The starting design is a 63-residue minibinder that lays its strands and a short helix across a loop-rich face of its target, a sugar fermentation stimulation protein C-terminal domain-containing protein from Bacillota. Every structure and binding effect here is computed; nothing is measured.

Target sequence: MLNIMNFKLNKAVFVSEGKSRFICNILYEEEIFECYVPITCKLSSLLSLEGKEILIRETTKAAKRTKFTLFAVQNKNDYLIVDTGFANRIVNAILAKTKNNNLFYPEQIVENYKCDFYSATSKTLVEVKSVITTEQEVLLPNMKTQRAIIQLHNICSLLSKGYRAEYFIVAFAPQLEKVKVASKEKMGFLLKEFLNLGGKISCIRITLDESYNINCDKLDYIFV

Starting design: KYLFLIEIDVNPEFNVIDLLLEVVEEEDVNDGGSYYAHALIEIDDDGNVTTTVFGEDGEEIDL

Structure prediction before any mutation:
Amino acid sequence: MLNIMNFKLNKAVFVSEGKSRFICNILYEEEIFECYVPITCKLSSLLSLEGKEILIRETTKAAKRTKFTLFAVQNKNDYLIVDTGFANRIVNAILAKTKNNNLFYPEQIVENYKCDFYSATSKTLVEVKSVITTEQEVLLPNMKTQRAIIQLHNICSLLSKGYRAEYFIVAFAPQLEKVKVASKEKMGFLLKEFLNLGGKISCIRITLDESYNINCDKLDYIFV
Amino acid sequence: KYLFLIEIDVNPEFNVIDLLLEVVEEEDVNDGGSYYAHALIEIDDDGNVTTTVFGEDGEEIDL
């Protein structure tokens, strides 16, 4: 259980999809507002939305168009977090629980490569990728991978130079039981190379319970 | 900086175009670093075009 939210969550009701994929209409305090939707896929492809309870946050700084951002949607006995950019906050909290003297700092440049987190003490790079699904299984890659391929090439080069690396797959996916990696895809090939060079892959499933506690569960992955 | 169009969606009912963009800053070009941005392009009844760009945290940004 992680207590890492530094923003207030408010309950609202999903009314409708808005005029674009990035905007939805919500009912909050008896008024209709436009609400920013921070995911790259169509929200309705994940679950039925109409009339569902949602959790919203205030959009940070300079938000003239949408005062609220969608954080989570009611999903059976818990919430599906849809603000997938939250993955870095979660990994930062996990890394902060590591042993003292092994401090990780965000967005560090290591030999002209900018990584999500880095510890100079352990020479360890950390990269974070998020996934969102309502399925019990996911096959990766599940979205466009061009930049991820470039990143993995750089990380593998650094592993060859004696660095350590961990690749986090953060799944906003309360029903997810199994992560599959497509071996015939370039990303899958590079992840195998990453492992062969001594890299570590950590798959974690994120759930948000009814008390707004974030729970992380380790998931196994397999190459297929 | 460089902008890559990932996906475009057109909603003619509301005269709206949304764009999923991948933004690569010049310092990140060789490193694979990027972030997503969402551009909402709206055309009103008078023909005025408004563009709103959202960063990853939902903030309005300039590209």
């Amino acid at each position: 259980m992680l207590n890492i939210m530094n923003f207030k969550l408010n309950k609202a009701v999903f009314v409708s999809e808005g005029k674009s994929r990035f905007i939805c209409n919500i009912l909050y305090e008896e008024e209709i507002f436009e609400c920013y939707v921070p995911i790259t896929c169509k929200l309705s492809s994940l679950l039925s939305l109409e009339g569902k309870e949602i959790l919203i946050r205030e959009t940070t700084k300079a938000a003239k168009r949408t005062k609220f951002t969608l954080f989570a949607v009611q999903n059976k006995n818990d919430y599906l977090i849809v603000d997938t950019g939250f993955a870095n906050r979660i990994v930062n909290a996990i890394l902060a629980k590591t042993k003292n003297n092994n401090l990780f700092y965000p967005e560090q440049i290591v030999e002209n490569y900018k990584c999500d987190f880095y510890s100079a003490t352990s020479k360890t790079l950390v990269e974070v990728k998020s996934v969102i699904t309502t399925e019990q299984e996911v096959l990766l890659p599940n979205m466009k991978t061009q930049r991820a391929i470039i990143q993995l090439h750089n990380i593998c080069s650094l592993l060859s130079k004696g660095y350590r690396a961990e690749y986090f797959i953060v799944a906003f996916a309360p029903q997810l039981e199994k992560v599959k990696v497509a071996s015939k895809e370039k990303m899958g090939f590079l992840l195998k190379e990453f492992l062969n060079l001594g890299g570590k892959i950590s798959c974690i499933r994120i759930t948000l319970d009814e008390s707004y506690n974030i729970n992380c569960d380790k998931l196994d992955y397999i190459f297929v | 900086k460089y902008l890559f169009l990932i996906e475009i969606d057109v909603n003619p009912e509301f005269n709206v175009i949304d764009l999923l963009l991948e933004v690569v800053e010049e310092e990140d070009v060789n490193d694979g670093g990027s972030y997503y941005a969402h551009a909402l392009i709206e055309i009103d009844d008078d023909g005025n075009v408004t563009t709103t760009v959202f960063g990853e945290d939902g903030e309005e940004i300039d590209l």

Each round makes substitutions in the parent, the best design so far.

## Round 1: L20W

Q: Binder Leu20, on strand 2, rests against target Thr40. Is binding enhanced by L20W?

A: No, predicted binding is essentially unaltered, and the parent stays. Tryptophan reaches target Met143 as well, but contacts lost elsewhere may cancel that gain.

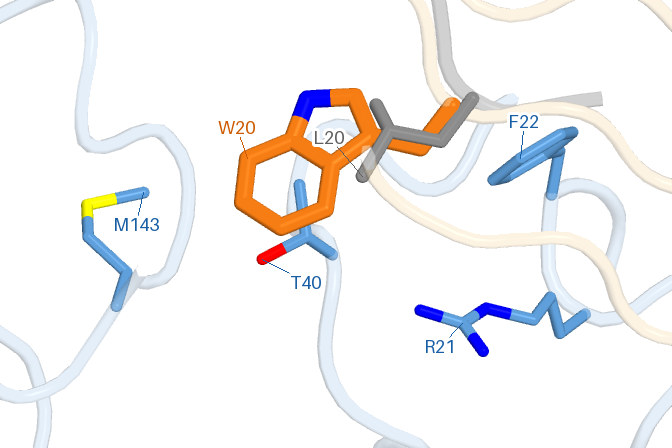
L20W near target Phe22, Thr40 and Met143, with the old side chain gray, the new one orange and target residues blue. Here and below, any dashes link polar atoms that lie close in one sampled model; some don't hold up in repeat predictions, and the text doesn't count them.

## Round 2: Y36N

Q: Binder Tyr36, on strand 3, lies against target Thr40 and Met143. Does Y36N affect binding?

A: It seems to: predicted binding weakens, so tyrosine stays. The variant cannot be placed reliably, but asparagine may be too short to reach either partner.

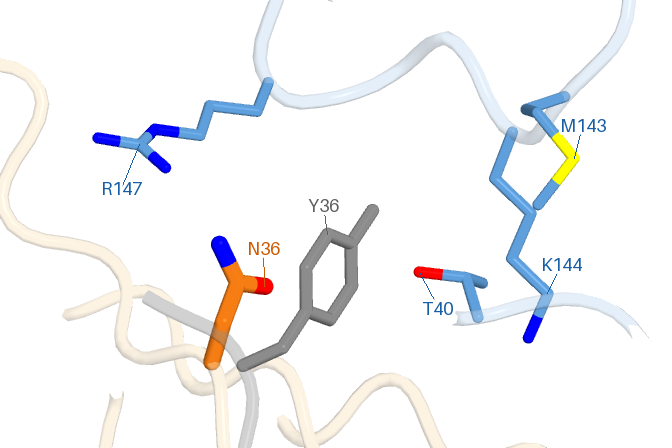
Y36N near target Thr40 and Met143.

## Round 3: L20I

Q: Return to binder Leu20, beside target Thr40. If the binder carried L20I, would binding get stronger?

A: Yes, it is predicted to get far stronger, and this becomes the parent. Isoleucine touches both Thr40 and Phe22 of the target, while nearby polar contacts rearrange. Branching close to the backbone suits a strand and probably improves the fit.

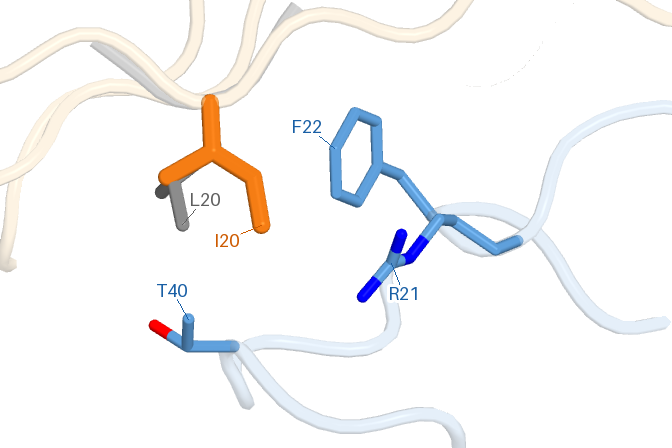
L20I near target Arg21, Phe22 and Thr40.

## Round 4: V24I/D31T

Q: Binder Val24, on strand 2, touches target Arg147. Asp31, in the binder's helix, touches target Tyr113 and hydrogen-bonds with Lys114 and Asn154. Is binding enhanced by V24I/D31T?

A: No, predicted binding is greatly diminished, and the pair is dropped. Ile24 only grazes Arg147, and Thr31 only skims target residues 112 to 114. Either substitution could be responsible.

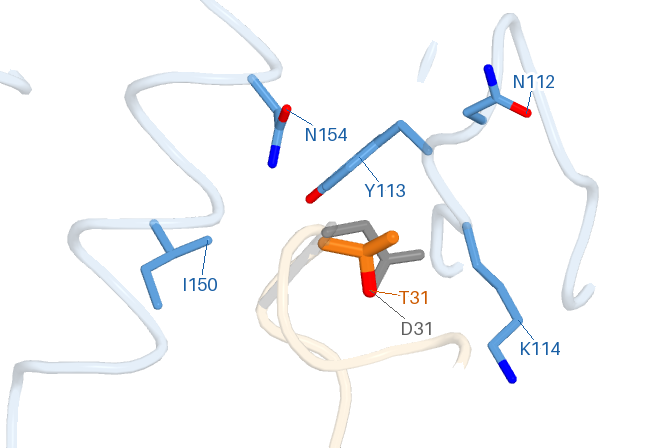
D31T near target Asn112, Tyr113 and Lys114.

## Round 5: E7Q/H38S

Q: Binder Glu7, on strand 1, forms a salt bridge with target Arg21. Binder His38, on strand 3, nestles against target Phe22, Pro38 and Ile39 and hydrogen-bonds to target Tyr36. Does E7Q/H38S affect binding?

A: It seems to: modelled binding weakens sharply, with no dependable structure, and the parent stays. Losing the charge, the ring or both could explain it.

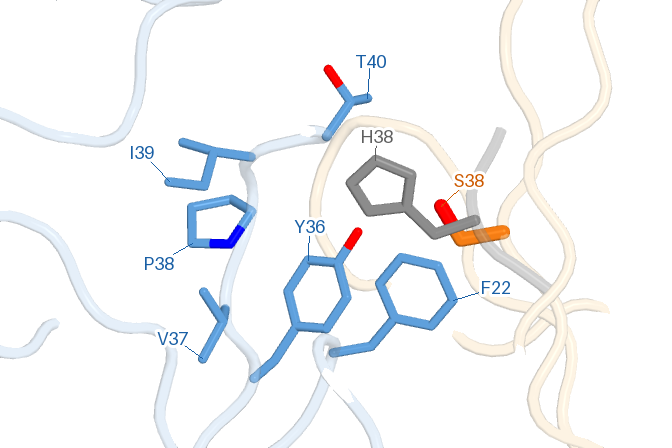
H38S near target Phe22, Tyr36 and Pro38.

## Round 6: F54T/E60Y

Q: Binder Phe54, on strand 4, contacts target Tyr36 and Arg65. Binder Glu60, on strand 5, lies along the target's Ala63 to Arg65 loop, hydrogen-bonding to its backbone. Would F54T/E60Y strengthen binding?

A: No, it is expected to weaken greatly instead, so neither is kept. The binder's placement is uncertain, and the two effects cannot be separated.

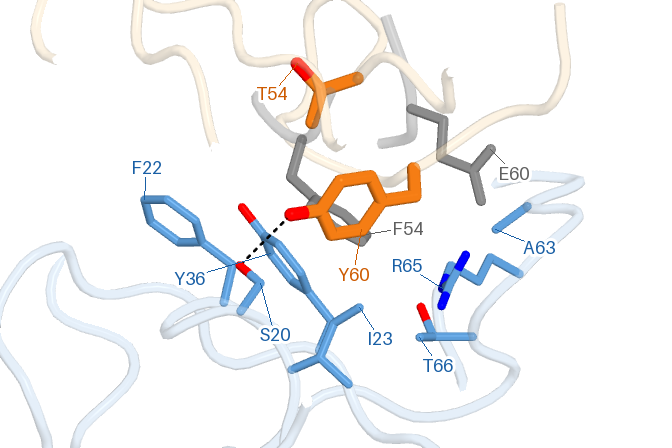
F54T/E60Y near target Ile23, Tyr36, Ala63 and Arg65.

## Round 7: I20R

Q: Binder Ile20 sits against target Phe22 and Thr40. Is binding enhanced by I20R?

A: No, predicted binding is greatly diminished, and isoleucine stays. No reliable complex emerges. Leucine, tryptophan and isoleucine all fare better, suggesting that this patch prefers a hydrophobic side chain to a positive charge.

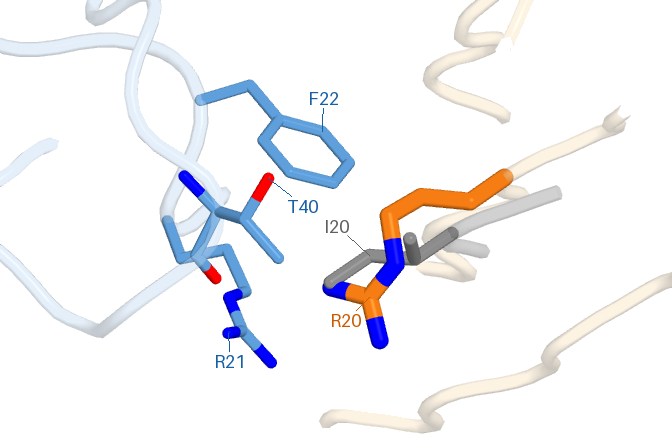
I20R laid onto the parent's pose, near target Arg21, Phe22 and Thr40.

## Round 8: D28N/E60M

Q: Asp28, in the binder's helix, pairs with target Lys114, and its backbone hydrogen-bonds to target Arg147. Binder Glu60 holds the backbone of target Lys64 and Arg65. Does D28N/E60M affect binding?

A: It seems to: computed binding weakens greatly, and the parent stands. Both substitutions remove a negative charge near basic target residues, a plausible cause, though there is no trustworthy structure to check.

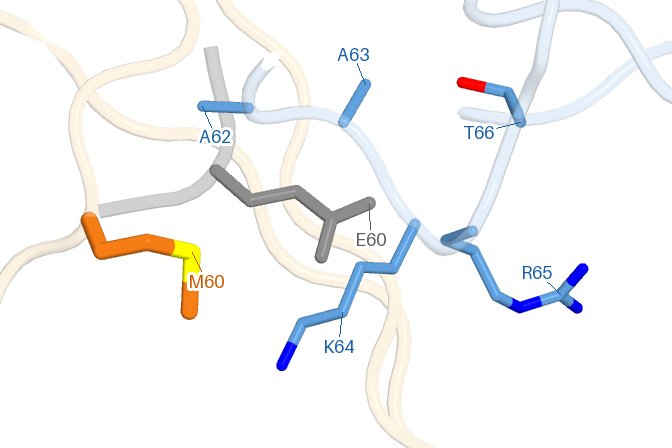
E60M laid onto the parent's pose, near target Ala63, Lys64 and Arg65.

## Round 9: E60N

Q: Now take binder Glu60 alone, on that same target loop. Would E60N strengthen binding?

A: No, predicted binding stays about the same, and glutamate remains. Asparagine still touches target Ala63 and Lys64 and hydrogen-bonds to the Arg65 backbone. Hydrogen bonding may matter more here than charge.

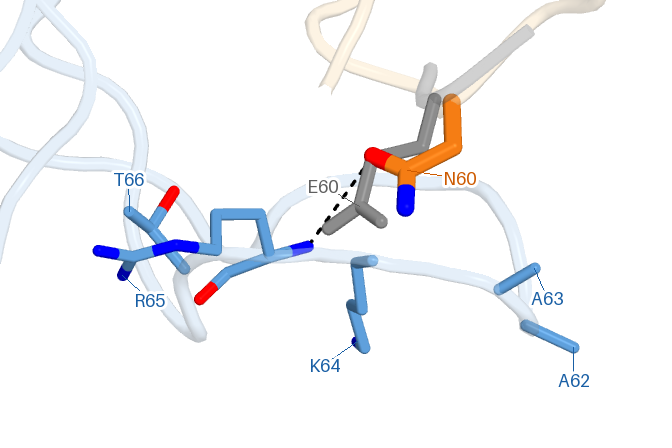
E60N near target Ala63, Lys64 and Arg65.

## Round 10: D28Q

Q: Binder Asp28 supplies the salt bridge to target Lys114. Is binding enhanced by D28Q?

A: No, modelled binding is greatly diminished, the docking is uncertain, and aspartate stays. Both variants with a neutral amide here fare badly, which suggests that the salt bridge matters.

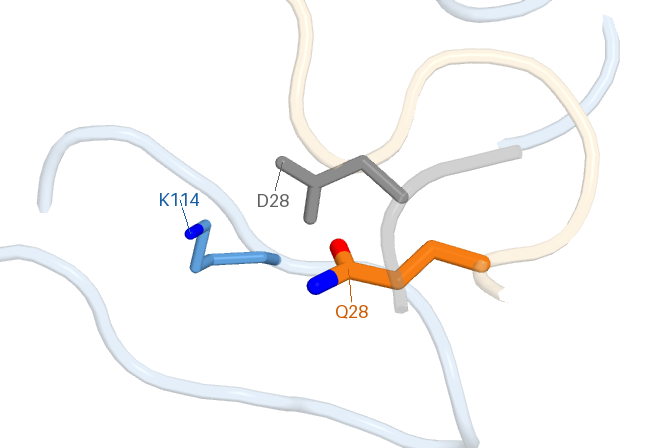
D28Q laid onto the parent's pose, near target Lys114.

## Round 11: V16N

Q: Binder Val16, on strand 2, leans on target Lys19 and Ser20. Does V16N affect binding?

A: It seems to: predicted binding weakens sharply, so valine stays. Asparagine trades that packing for a hydrogen bond to the Lys19 backbone. The bond probably cannot repay the loss of a nonpolar, strand-favoring residue.

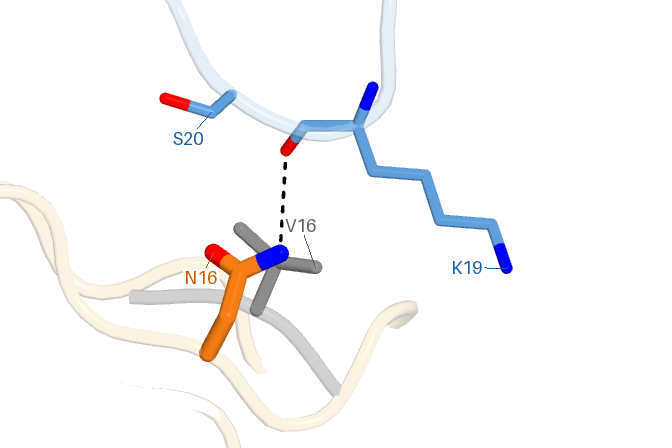
V16N near target Lys19 and Ser20.

## Round 12: E22K/V24Y

Q: Binder Glu22 and Val24, both on strand 2, touch target Arg147. Would E22K/V24Y strengthen binding?

A: No, it is predicted to weaken greatly instead, and both are discarded. With no convincing bound arrangement, charge repulsion and crowding by tyrosine remain guesses.

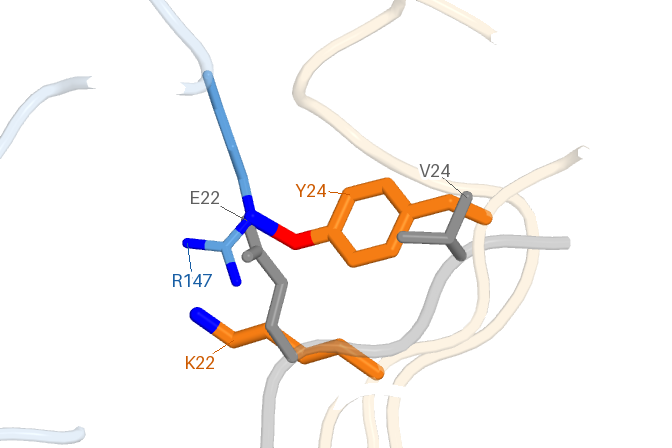
E22K/V24Y near target Arg147.

## Round 13: E22K

Q: Consider just binder Glu22, against target Arg147. Is binding enhanced by E22K alone?

A: No, predicted binding is diminished, and the parent stays. Lysine leaves Arg147, probably repelled, and merely brushes target Ile150; the binder's Asp28 salt bridge also goes. The milder loss suggests that V24Y adds harm in round 12.

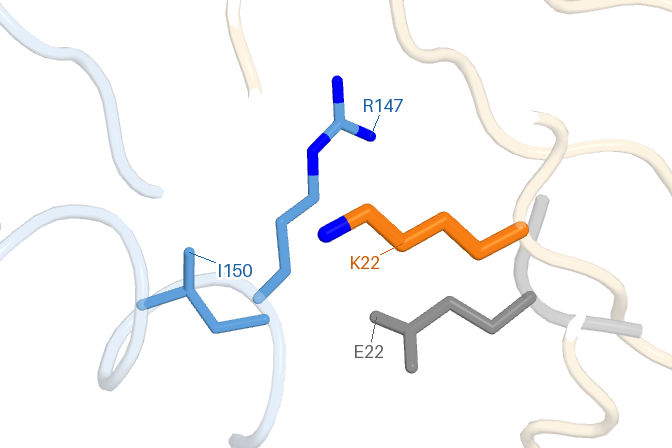
E22K near target Arg147 and Ile150.

## Round 14: L40I

Q: Binder Leu40, on strand 3, meets target Ser20 and Ile23. Does L40I affect binding?

A: It seems to: predicted binding improves, and L40I joins the parent. Isoleucine keeps both contacts and adds target Phe22, likely filling this hydrophobic patch better. Binder Thr52 and Glu60 also gain hydrogen bonds to target Arg65 and Thr66, respectively.

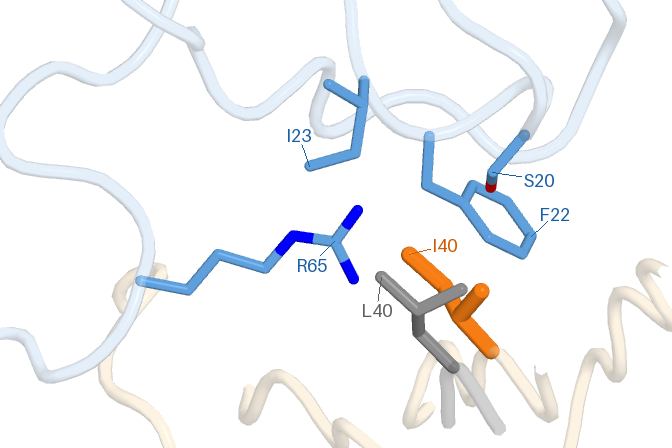
L40I near target Ser20, Phe22 and Ile23.

## Round 15: D31T/Y36I

Q: Binder Asp31 touches target Tyr113 and hydrogen-bonds to the Lys114 backbone, while binder Tyr36 now only skims target Thr40, Met143 and Lys144. Would D31T/Y36I strengthen binding?

A: Yes, it is predicted to get stronger, and both are carried forward. Thr31 settles against target Asn112 and Lys114, with a hydrogen bond between backbones, and Ile36 makes hydrophobic contact with Met143. Neither earns sole credit. The result hints that V24I causes the trouble in round 4, though the parents differ.

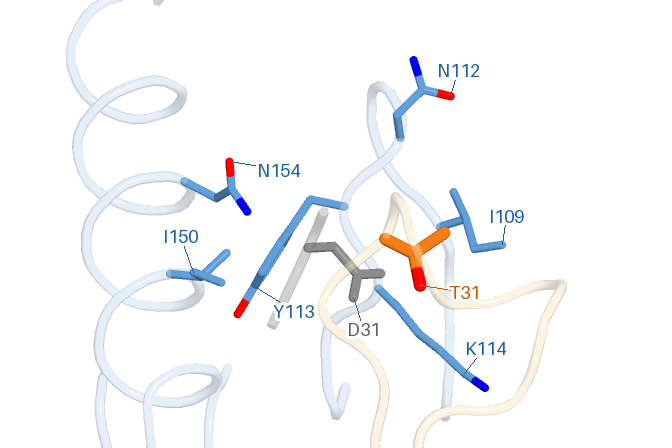
D31T near target Asn112, Tyr113 and Lys114.

## Round 16: F14D/I36E

Q: Phe14, in a binder loop, touches target Lys19, and binder Ile36 touches target Met143. Is binding enhanced by F14D/I36E?

A: No, computed binding is essentially unaltered, and the parent stays. Asp14 still meets Lys19, and Glu36 hydrogen-bonds to target Thr40. Both sites may tolerate acids, or the effects may cancel.

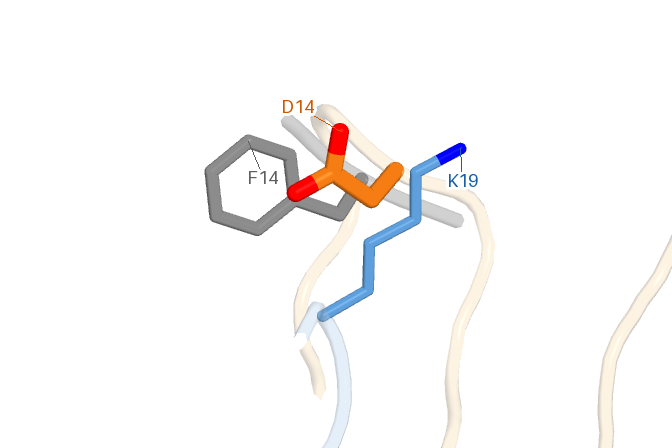
F14D near target Lys19.

## Round 17: E22Y

Q: Binder Glu22 now lies against target Thr145 and Arg147. Does E22Y affect binding?

A: It seems to: predicted binding weakens greatly, so glutamate stays. Tyrosine hardly reaches Arg147, and binder Glu7 and Asp28 lose their salt bridges. Together with E22K, this suggests that Arg147 favors an acidic neighbor.

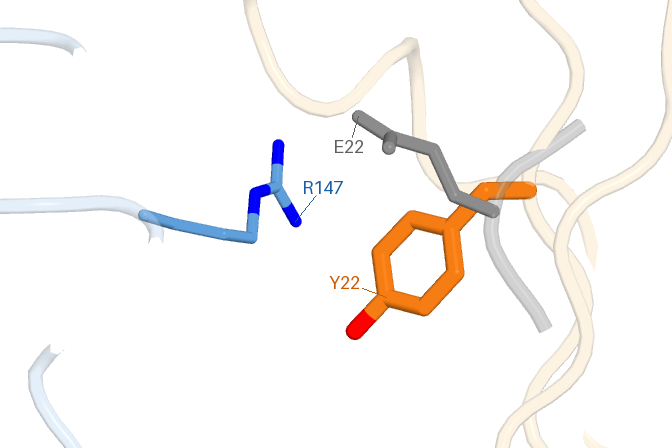
E22Y near target Arg147, with the parent laid onto the variant's pose.

## What this target wants

The best design carries L20I/D31T/Y36I/L40I and is predicted to bind far better than the start, with a confidently modelled interface.

Final design: KYLFLIEIDVNPEFNVIDLILEVVEEEDVNTGGSYIAHAIIEIDDDGNVTTTVFGEDGEEIDL

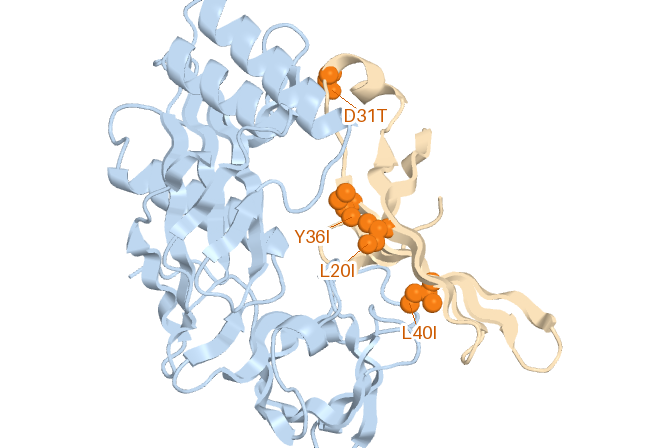
The final complex, with the target pale blue, the binder pale orange and side chains that differ from the start as orange spheres.

The predictions favor compact, branched hydrophobic residues facing the target's Lys19 to Ile23 stretch and Thr40: valine at binder position 16 and isoleucine at 20 and 40. They also favor acids at binder positions 22 and 28, opposite target Arg147 and Lys114. Binder Thr31 and Ile36 help as a pair, and position 60 accepts glutamate or asparagine, both able to hydrogen-bond to the target backbone.

Binder Glu7, Val24, His38 and Phe54 look worth keeping, although they change only in paired substitutions. The predictions disfavor positive charge at binder positions 20 and 22, tyrosine at 22, a neutral amide at 28, and asparagine at 16 or 36.